Scientist: The target is a nucleotidyltransferase domain-containing protein from Mucilaginibacter, and the binder is a nanobody, numbered sequentially along its chain.

Target: MDAIVADNLEEIKLLMQKHGVVKASLFGSAAKDTMTAESDVDFLVNFDSGLSIAEYGDNYFELIYALENLLQREVEIIAEKTLSNPYLIESINNSKVSLL

Starting nanobody: QVQLVESGGGLVQAGGSLRLSCAASGNLHSLRAVGWYRQTPGSQRELVATINIYGGGYAGNTNYVDSVKGRFTISGDNAKNTVYLQMSSLKPEDTAVYYCNLLDLDFDTGYPYRYWGQGTQVTVSS

The two are predicted to dock like this:
Amino acid sequence: MDAIVADNLEEIKLLMQKHGVVKASLFGSAAKDTMTAESDVDFLVNFDSGLSIAEYGDNYFELIYALENLLQREVEIIAEKTLSNPYLIESINNSKVSLL
Amino acid sequence: QVQLVESGGGLVQAGGSLRLSCAASGNLHSLRAVGWYRQTPGSQRELVATINIYGGGYAGNTNYVDSVKGRFTISGDNAKNTVYLQMSSLKPEDTAVYYCNLLDLDFDTGYPYRYWGQGTQVTVSS
């Protein structure tokens, strides 16, 4: 786990919970400790199933902004419910590190 | 297809003002938010300001990073499908390429779309 995530882990978890995330994992270069200066920070998340689609959308985008402000780096969030590519799913599962 | 065009950049003296524009065109599903980012060479894009669309207009919540708070104002013109960044009290450290970012949600699928413009250069001389 890259230091950018490890050093901010408690604040990341609080932001995720505030925005309705019930499960979260780090994946990609930050999880494999292979980040470069151009690497995004990649999160796989599950939102509370009780959110309306409007609440889900607003929370999704607010969470991106909050994390990018915290980490001073571009962040990608993938909602697990939108995954359909089996190669991407396998790649994420091979690298992911549970955060919440 | 959706396209974003930033404009309004240029050279300005320290203490001066600029107004950036981000005009969106194309077929959106449901526009949820617009953000302004900036980037200097060798760095990642950093967030500057956001406006969340709420209730079908540009009257949503605004947020700013601490370094621009009180100096920059994000706003929208719903009639022109345009979002603005009013920059005042500009400093040399505000020199960057400024990018607009549009966040669009397909309510049928829940798929979030994120679109970027090509950027506009802002240069603040001392």
């Amino acid at each position: 786990m890259d230091a950018i995530v490890a050093d901010n882990l408690e604040e990341i978890k609080l932001l995720m919970q505030k925005h309705g995330v019930v499960k979260a994992s780090l994946f990609g270069s930050a999880a494999k400790d292979t980040m470069t200066a151009e690497s995004d920070v990649d999160f796989l998340v599950n939102f509370d199933s009780g959110l309306s689609i409007a609440e889900y959308g607003d929370n999704y985008f607010e969470l991106i902004y909050a994390l990018e402000n915290l980490l001073q780096r571009e962040v990608e969030i993938i909602a697990e419910k939108t995954l359909s590519n089996p190669y991407l799913i396998e790649s994420i599962n091979n690298s992911k590190v549970s955060l919440l | 297809q959706v396209q974003l065009v930033e404009s309004g950049g240029g050279l300005v003296q320290a203490g001066g003002s600029l107004r950036l524009s981000c005009a969106a065109s194309g077929n959106l599903h449901s526009l949820r938010a617009v953000g302004w980012y900036r980037q200097t060479p060798g760095s990642q894009r950093e967030l500057v300001a956001t406006i969340n669309i709420y209730g079908g207009g540009y009257a949503g919540n605004t947020n700013y990073v601490d370094s621009v708070k009180g100096r920059f104002t994000i706003s929208g013109d719903n009639a022109k499908n345009t979002v603005y960044l009013q920059m005042s009290s500009l400093k040399p450290e505000d020199t960057a390429v400024y990018y607009c970012n549009l966040l669009d949600l397909d309510f049928d699928t829940g798929y979030p779309y994120r679109y970027w413009g090509q950027g506009t250069q802002v240069t603040v001389s001392s």

How does it sit?

Colleague: Every structure and outcome here is computed, with no affinity measured. The nanobody lies across a largely helical face of the target. From CDR3, L103 rests against the target's F61 and Y65, L105 and F107 against I53, and P112 against Y60 and F61. Nanobody A33, L47 and T50 also meet Y65. Around this hydrophobic patch, the nanobody's R32, R45 and R114 form salt bridges with D58, E74 and E68, respectively.

Scientist: Taking the best design so far as the parent sequence each time, does the R32→N + N101→P mutant hold the target as well?

Colleague: No, it is predicted to hold less well, and it has no reliable pose. In the parent, CDR1's R32 pairs with the target's D58 and leans on F61, while CDR3's N101 only grazes Y65. Asparagine lacks arginine's charge and reach, and proline restricts the backbone, so either could be responsible.

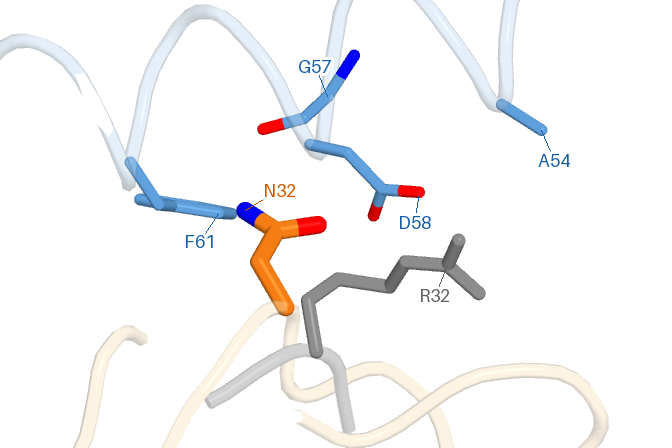
R32→N laid onto the parent's pose near target D58 and F61, with the old side chain gray, the new one orange and target residues blue. Dashes in these pictures mark polar contacts in a single prediction; only those that persist from model to model count as bonds in the text.

Scientist: Characterise the outcome of L103→F + F107→Y.

Colleague: Greatly improved predicted binding, making this the new parent. Both sit in CDR3. Leucine at 103 touched the target's F61 and Y65, whereas phenylalanine reaches Y60, F61 and I64. Y107 keeps I53 but loses A54. The larger ring plausibly fills the hydrophobic patch better, though the two substitutions aren't separated.

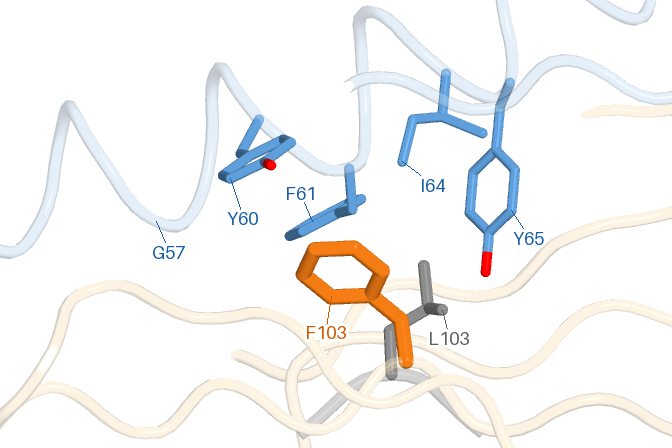
L103→F among target Y60, F61, I64 and Y65.

Scientist: How does R32→H + G35→T + F103→V + R114→K fare against that parent?

Colleague: It fares far worse in the prediction, with no dependable placement. Histidine is a poor stand-in for R32's charge at the target's D58, and valine is much smaller than F103. Lysine keeps the charge R114 offered E68 but changes its geometry, and threonine adds bulk where CDR1's G35 skimmed Y65. The blame can't be divided.

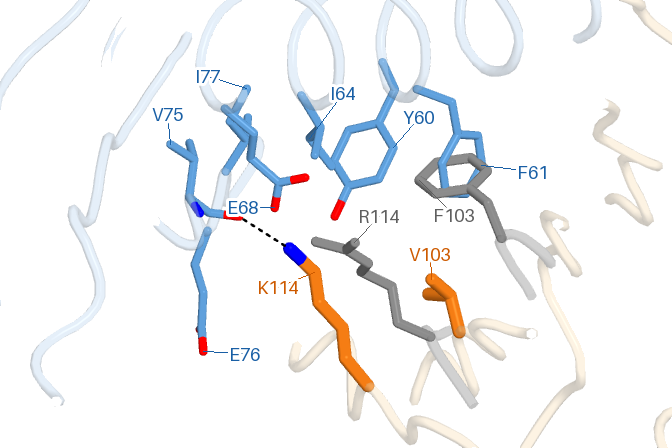
R114→K and F103→V with target Y60, F61, I64 and E68.

Scientist: Would T109→S help or hurt?

Colleague: Help, according to the model, and it is carried forward. This CDR3 threonine only brushed the target's T82, while the serine forms a backbone-mediated hydrogen bond with it. The pose also shifts: nanobody L31 gains I53 and F61, N52 bonds to D58, and R32 loses D58 and F61. Removing a methyl group may let the loop settle differently, so the benefit needn't come from one bond.

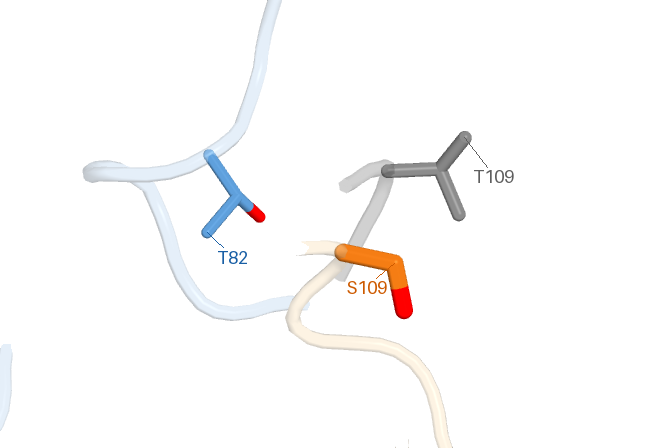
T109→S near target T82, with the old binder laid onto the new pose.

Scientist: Does N52→K + Y107→Q retain, exceed or fall short of the parent's binding?

Colleague: It is predicted to fall far short. CDR2's N52 hydrogen-bonded to the target's D58 and E62, and lysine instead touches F61 and forms a salt bridge with E62. Y107 lay against I53 and Y56 and bonded to K81, but glutamine scarcely reaches I53. The pose moves, and L31 loses its contacts. The new salt bridge apparently can't offset the lost hydrophobic contact.

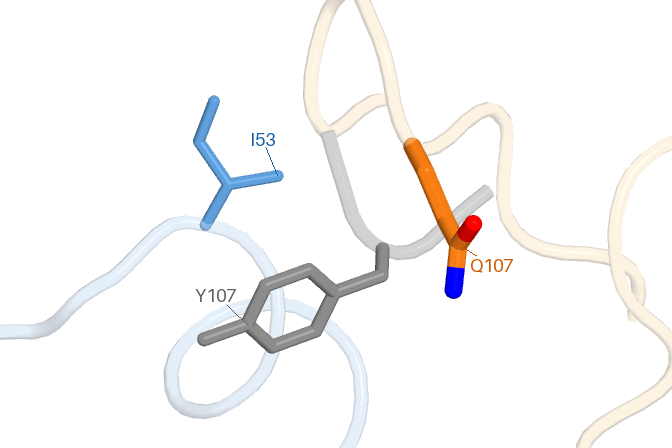
Y107→Q beside target I53, with the old binder laid onto the new pose.

Scientist: Does S109→W + Y111→G gain or lose affinity?

Colleague: It loses a great deal of predicted affinity, and its position is uncertain. In the parent, S109 bonds to the target's T82, and its CDR3 neighbour Y111 bonds to E76 and rests on I78. Tryptophan may crowd the loop, while glycine removes a side chain and adds flexibility.

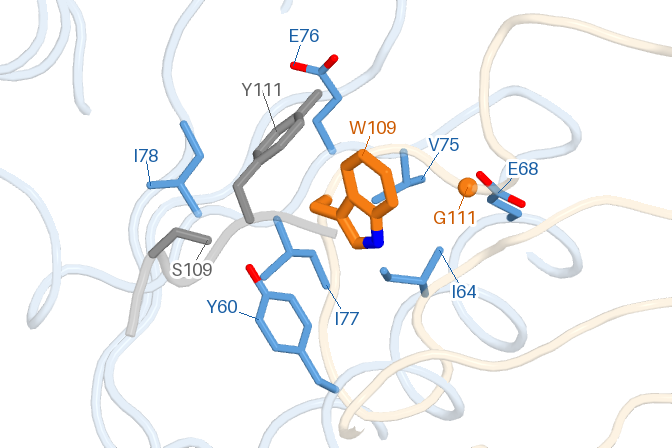
Y111→G and S109→W laid onto the parent's pose, near target E76 and I78.

Scientist: Does T50→I + N52→S + P112→L + R114→N hold on as well as the parent?

Colleague: No, it is expected to hold far less well, and no trustworthy pose emerges. The parent's T50 meets the target's Y65, N52 bonds to D58 and E62, P112 touches Y60, and R114 pairs with E68. Asparagine can't keep that salt bridge, and serine has less reach than N52, but four simultaneous substitutions leave the cause open.

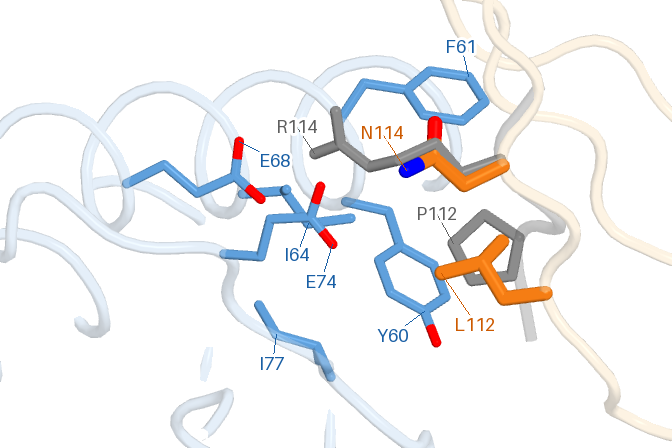
P112→L and R114→N laid onto the parent's pose, near target Y60, F61 and E68.

Scientist: What is the outcome of Y111→V + P112→L?

Colleague: Improved binding in the model, so this becomes the parent. Position 111 trades the target's E76 and I78 for T82. Leucine at 112 covers both Y60 and F61, where proline reached only Y60. The pose shifts, returning R32 to D58 and F61 as L31 lets go. P112→L also appeared in the previous mutant, so a poor combination doesn't condemn each of its members.

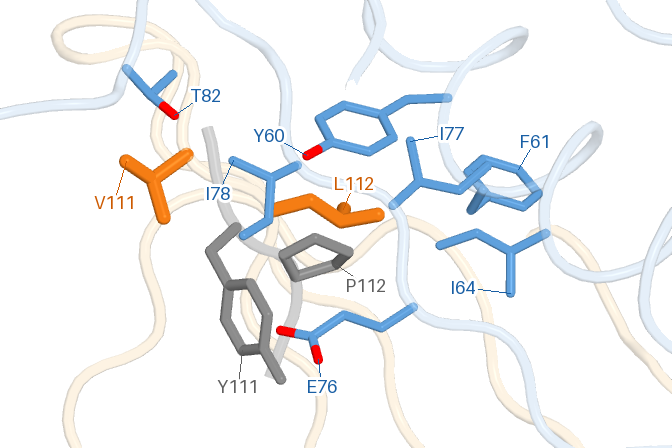
P112→L and Y111→V with target Y60, F61, E76, I78 and T82.

Scientist: How does H29→Y + Y54→F + G55→N + F103→L compare?

Colleague: Its predicted binding is far worse. Nanobody positions 29 and 55 have no lasting contact before or after, and 54 loses only a faint touch on the target's A54. Leucine at 103 keeps F61 and Y65 but gives up I64, and L112 loses F61. Despite new contacts from nanobody Y37 and W116, the central patch looks less well filled. That points to F103→L without isolating it.

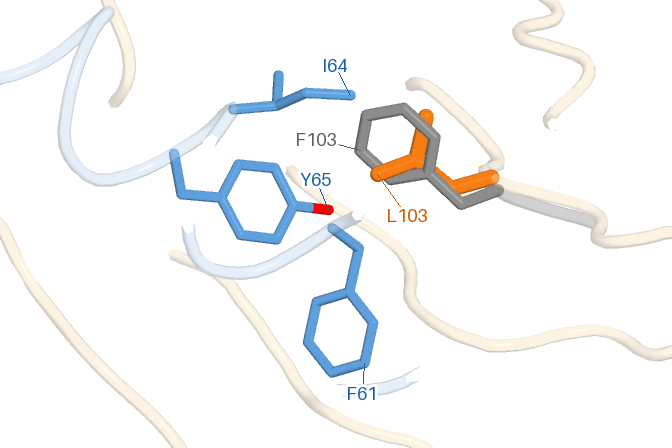
F103→L against target F61, I64 and Y65.

Scientist: Would G35→V + N52→W help or hurt the interaction?

Colleague: Hurt, and badly, in the prediction. G35 skimmed the target's Y65 and N52 touched F61. The mutant adopts a different pose, with both new side chains at I53 and V35 also at A54. The original arrangement may have no room for this much bulk.

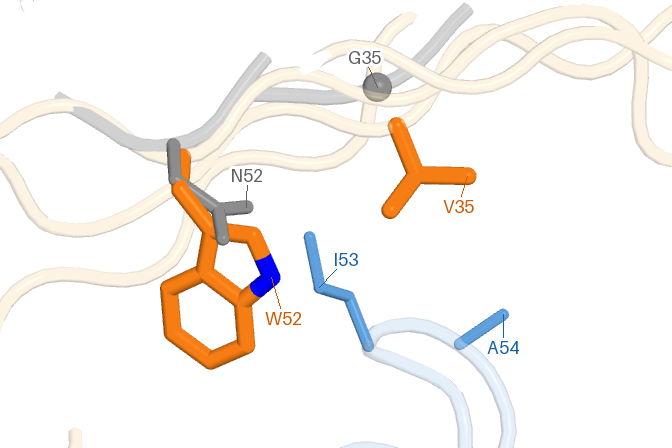
N52→W and G35→V near target I53 and A54, with the old binder laid onto the new pose.

Scientist: Does L31→I + G55→N match the parent?

Colleague: It retains about the same predicted binding, and the parent stays. Neither position, in CDR1 and CDR2 respectively, keeps a steady hold on the target before or after. That also makes G55→N a less likely cause of the earlier loss.

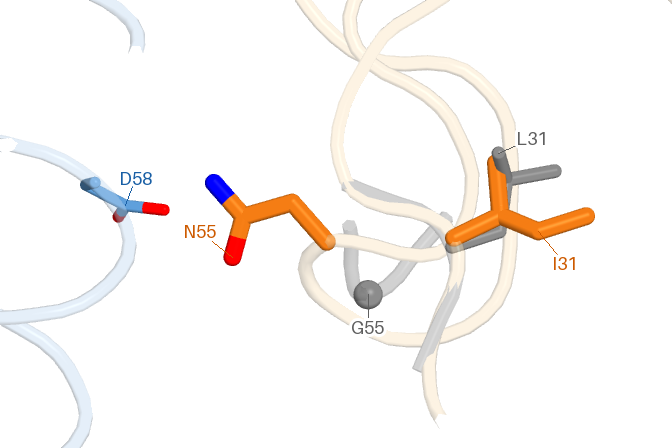
G55→N and L31→I, with target D58.

Scientist: Is affinity gained or lost with A33→I + G110→L + L112→W + R114→Y?

Colleague: Much is lost, as modelled, and the complex has no reliable pose. The parent's A33 sits against the target's F61 and Y65, G110's backbone bonds to Y56, and L112 covers Y60 and F61. Enlarging all three could overfill the interface, and tyrosine at 114 gives up the salt bridge to E68.

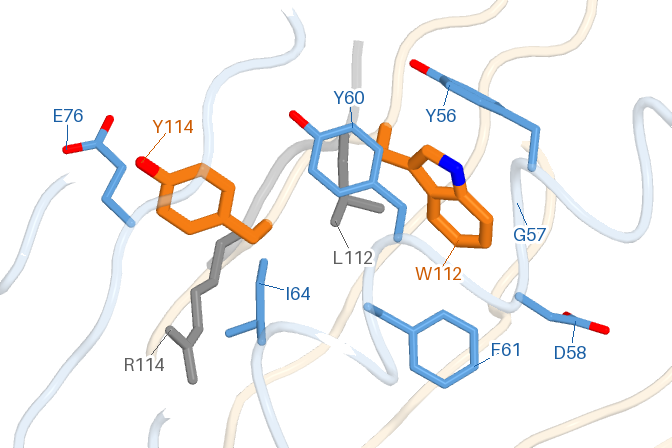
L112→W and R114→Y laid onto the parent's pose, near target Y60, F61 and I64.

Scientist: Does L28→F + Y54→L + G57→N + Y107→F hold the target as well as before?

Colleague: Yes, and better, by prediction, so all four are carried forward. The mutant's positions 28, 54 and 57 make no persistent contact. Position 107 returns to phenylalanine and still meets the target's I53, which L105 now touches too. Dropping the hydroxyl may suit that nonpolar spot, but the contacts explain little of the gain.

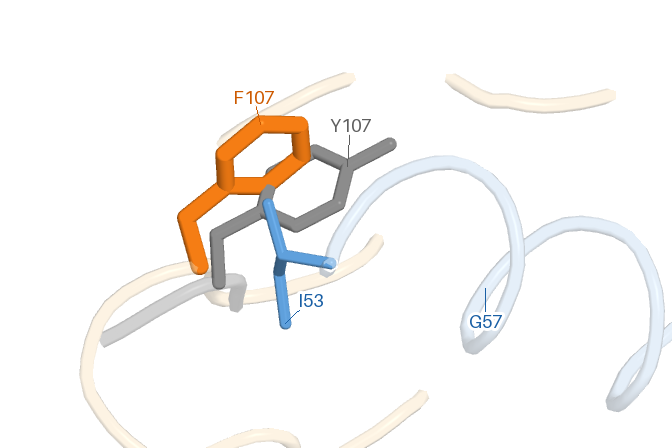
Y107→F beside target I53 and G57.

Scientist: Characterise G35→R + F107→L + G110→R + L112→V.

Colleague: Severely impaired predicted binding, although there are new contacts. R35 forms a salt bridge with the target's E68. R110 keeps the backbone bond to Y56 and adds contacts with L51 and I53. L107 still meets I53, and V112 still meets Y60 and F61. However, the pose shifts, taking nanobody T50 and F103 off Y65 and N52 off F61. The arginines may push the binder off its central patch.

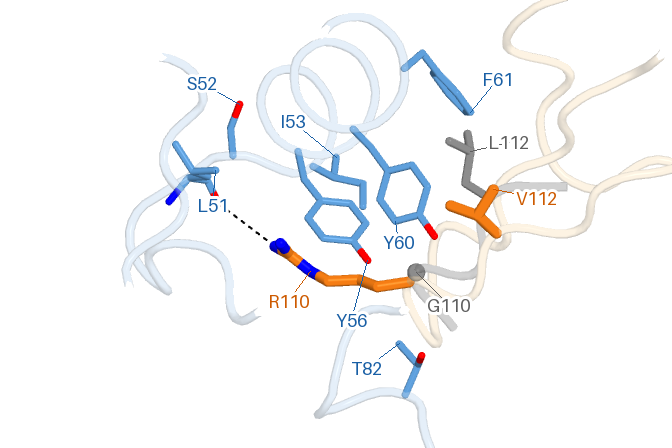
G110→R and L112→V with target L51, I53, Y56, Y60 and F61.

Scientist: How does L112→G fare?

Colleague: Far worse, the model says, and here a single substitution is responsible. Leucine covered the target's Y60 and F61, while glycine hardly reaches Y60. Nanobody L105 leaves I53 for G57 and Y60. The likely cost is an uncovered aromatic surface and a looser CDR3.

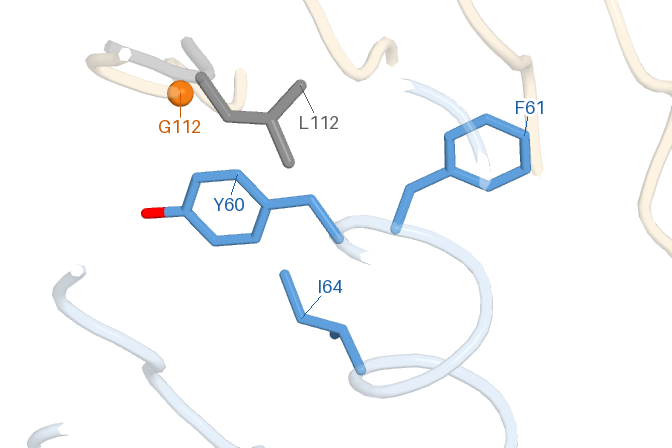
L112→G near target Y60, F61 and I64.

Scientist: Would R32→V + S109→Y help or hurt?

Colleague: Hurt, as computed. R32 paired with the target's D58 and lay against F61, whereas valine just grazes I53. S109 brushed T82, and tyrosine instead meets L88, in a different overall pose. Lost charge or added bulk could each explain it.

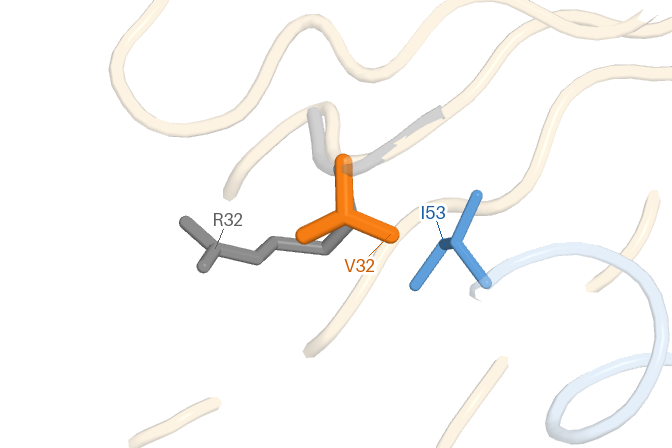
R32→V near target I53, with the old binder laid onto the new pose.

Scientist: Which design comes out best overall?

Colleague: The one carrying L28→F + Y54→L + G57→N + L103→F + T109→S + Y111→V + P112→L, with 107 back at its original phenylalanine. It is predicted to bind far better than the start, and its interface is modelled with confidence.

Final nanobody: QVQLVESGGGLVQAGGSLRLSCAASGNFHSLRAVGWYRQTPGSQRELVATINILGGNYAGNTNYVDSVKGRFTISGDNAKNTVYLQMSSLKPEDTAVYYCNLFDLDFDSGVLYRYWGQGTQVTVSS

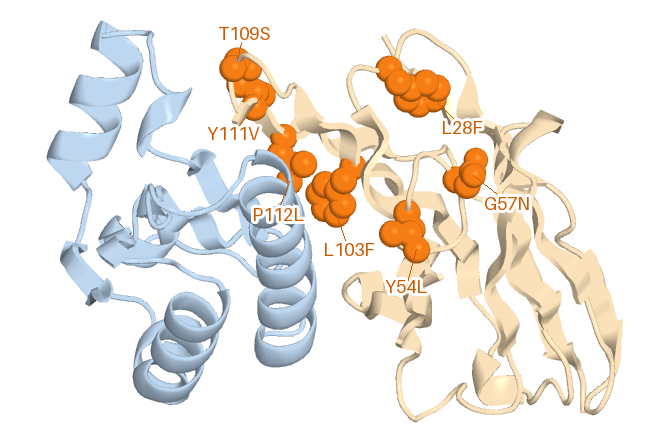
The final complex, with the target pale blue, the nanobody pale orange and side chains that differ from the start as orange spheres.

Scientist: So what does this target want from a binder?

Colleague: The predictions favor hydrophobic cover over its Y60, F61, I64 and Y65, supplied by phenylalanine at nanobody position 103 and leucine at 112, with L47 and T50 alongside. L105 and F107 give the target's I53 nonpolar partners. Around the edge, arginines at 32, 45 and 114 pair with D58, E74 and E68, while N52 hydrogen-bonds to E62 and G110's backbone to Y56. Serine is preferred to threonine at 109.

The clearest thing to avoid is stripping the side chain from 112. Shrinking 103, replacing R32 or R114, and adding bulk at 33, 35, 52, 109 or 110 also look unfavorable, though that evidence comes only from combined substitutions. In these models, extra salt bridges don't make up for disturbing the hydrophobic centre.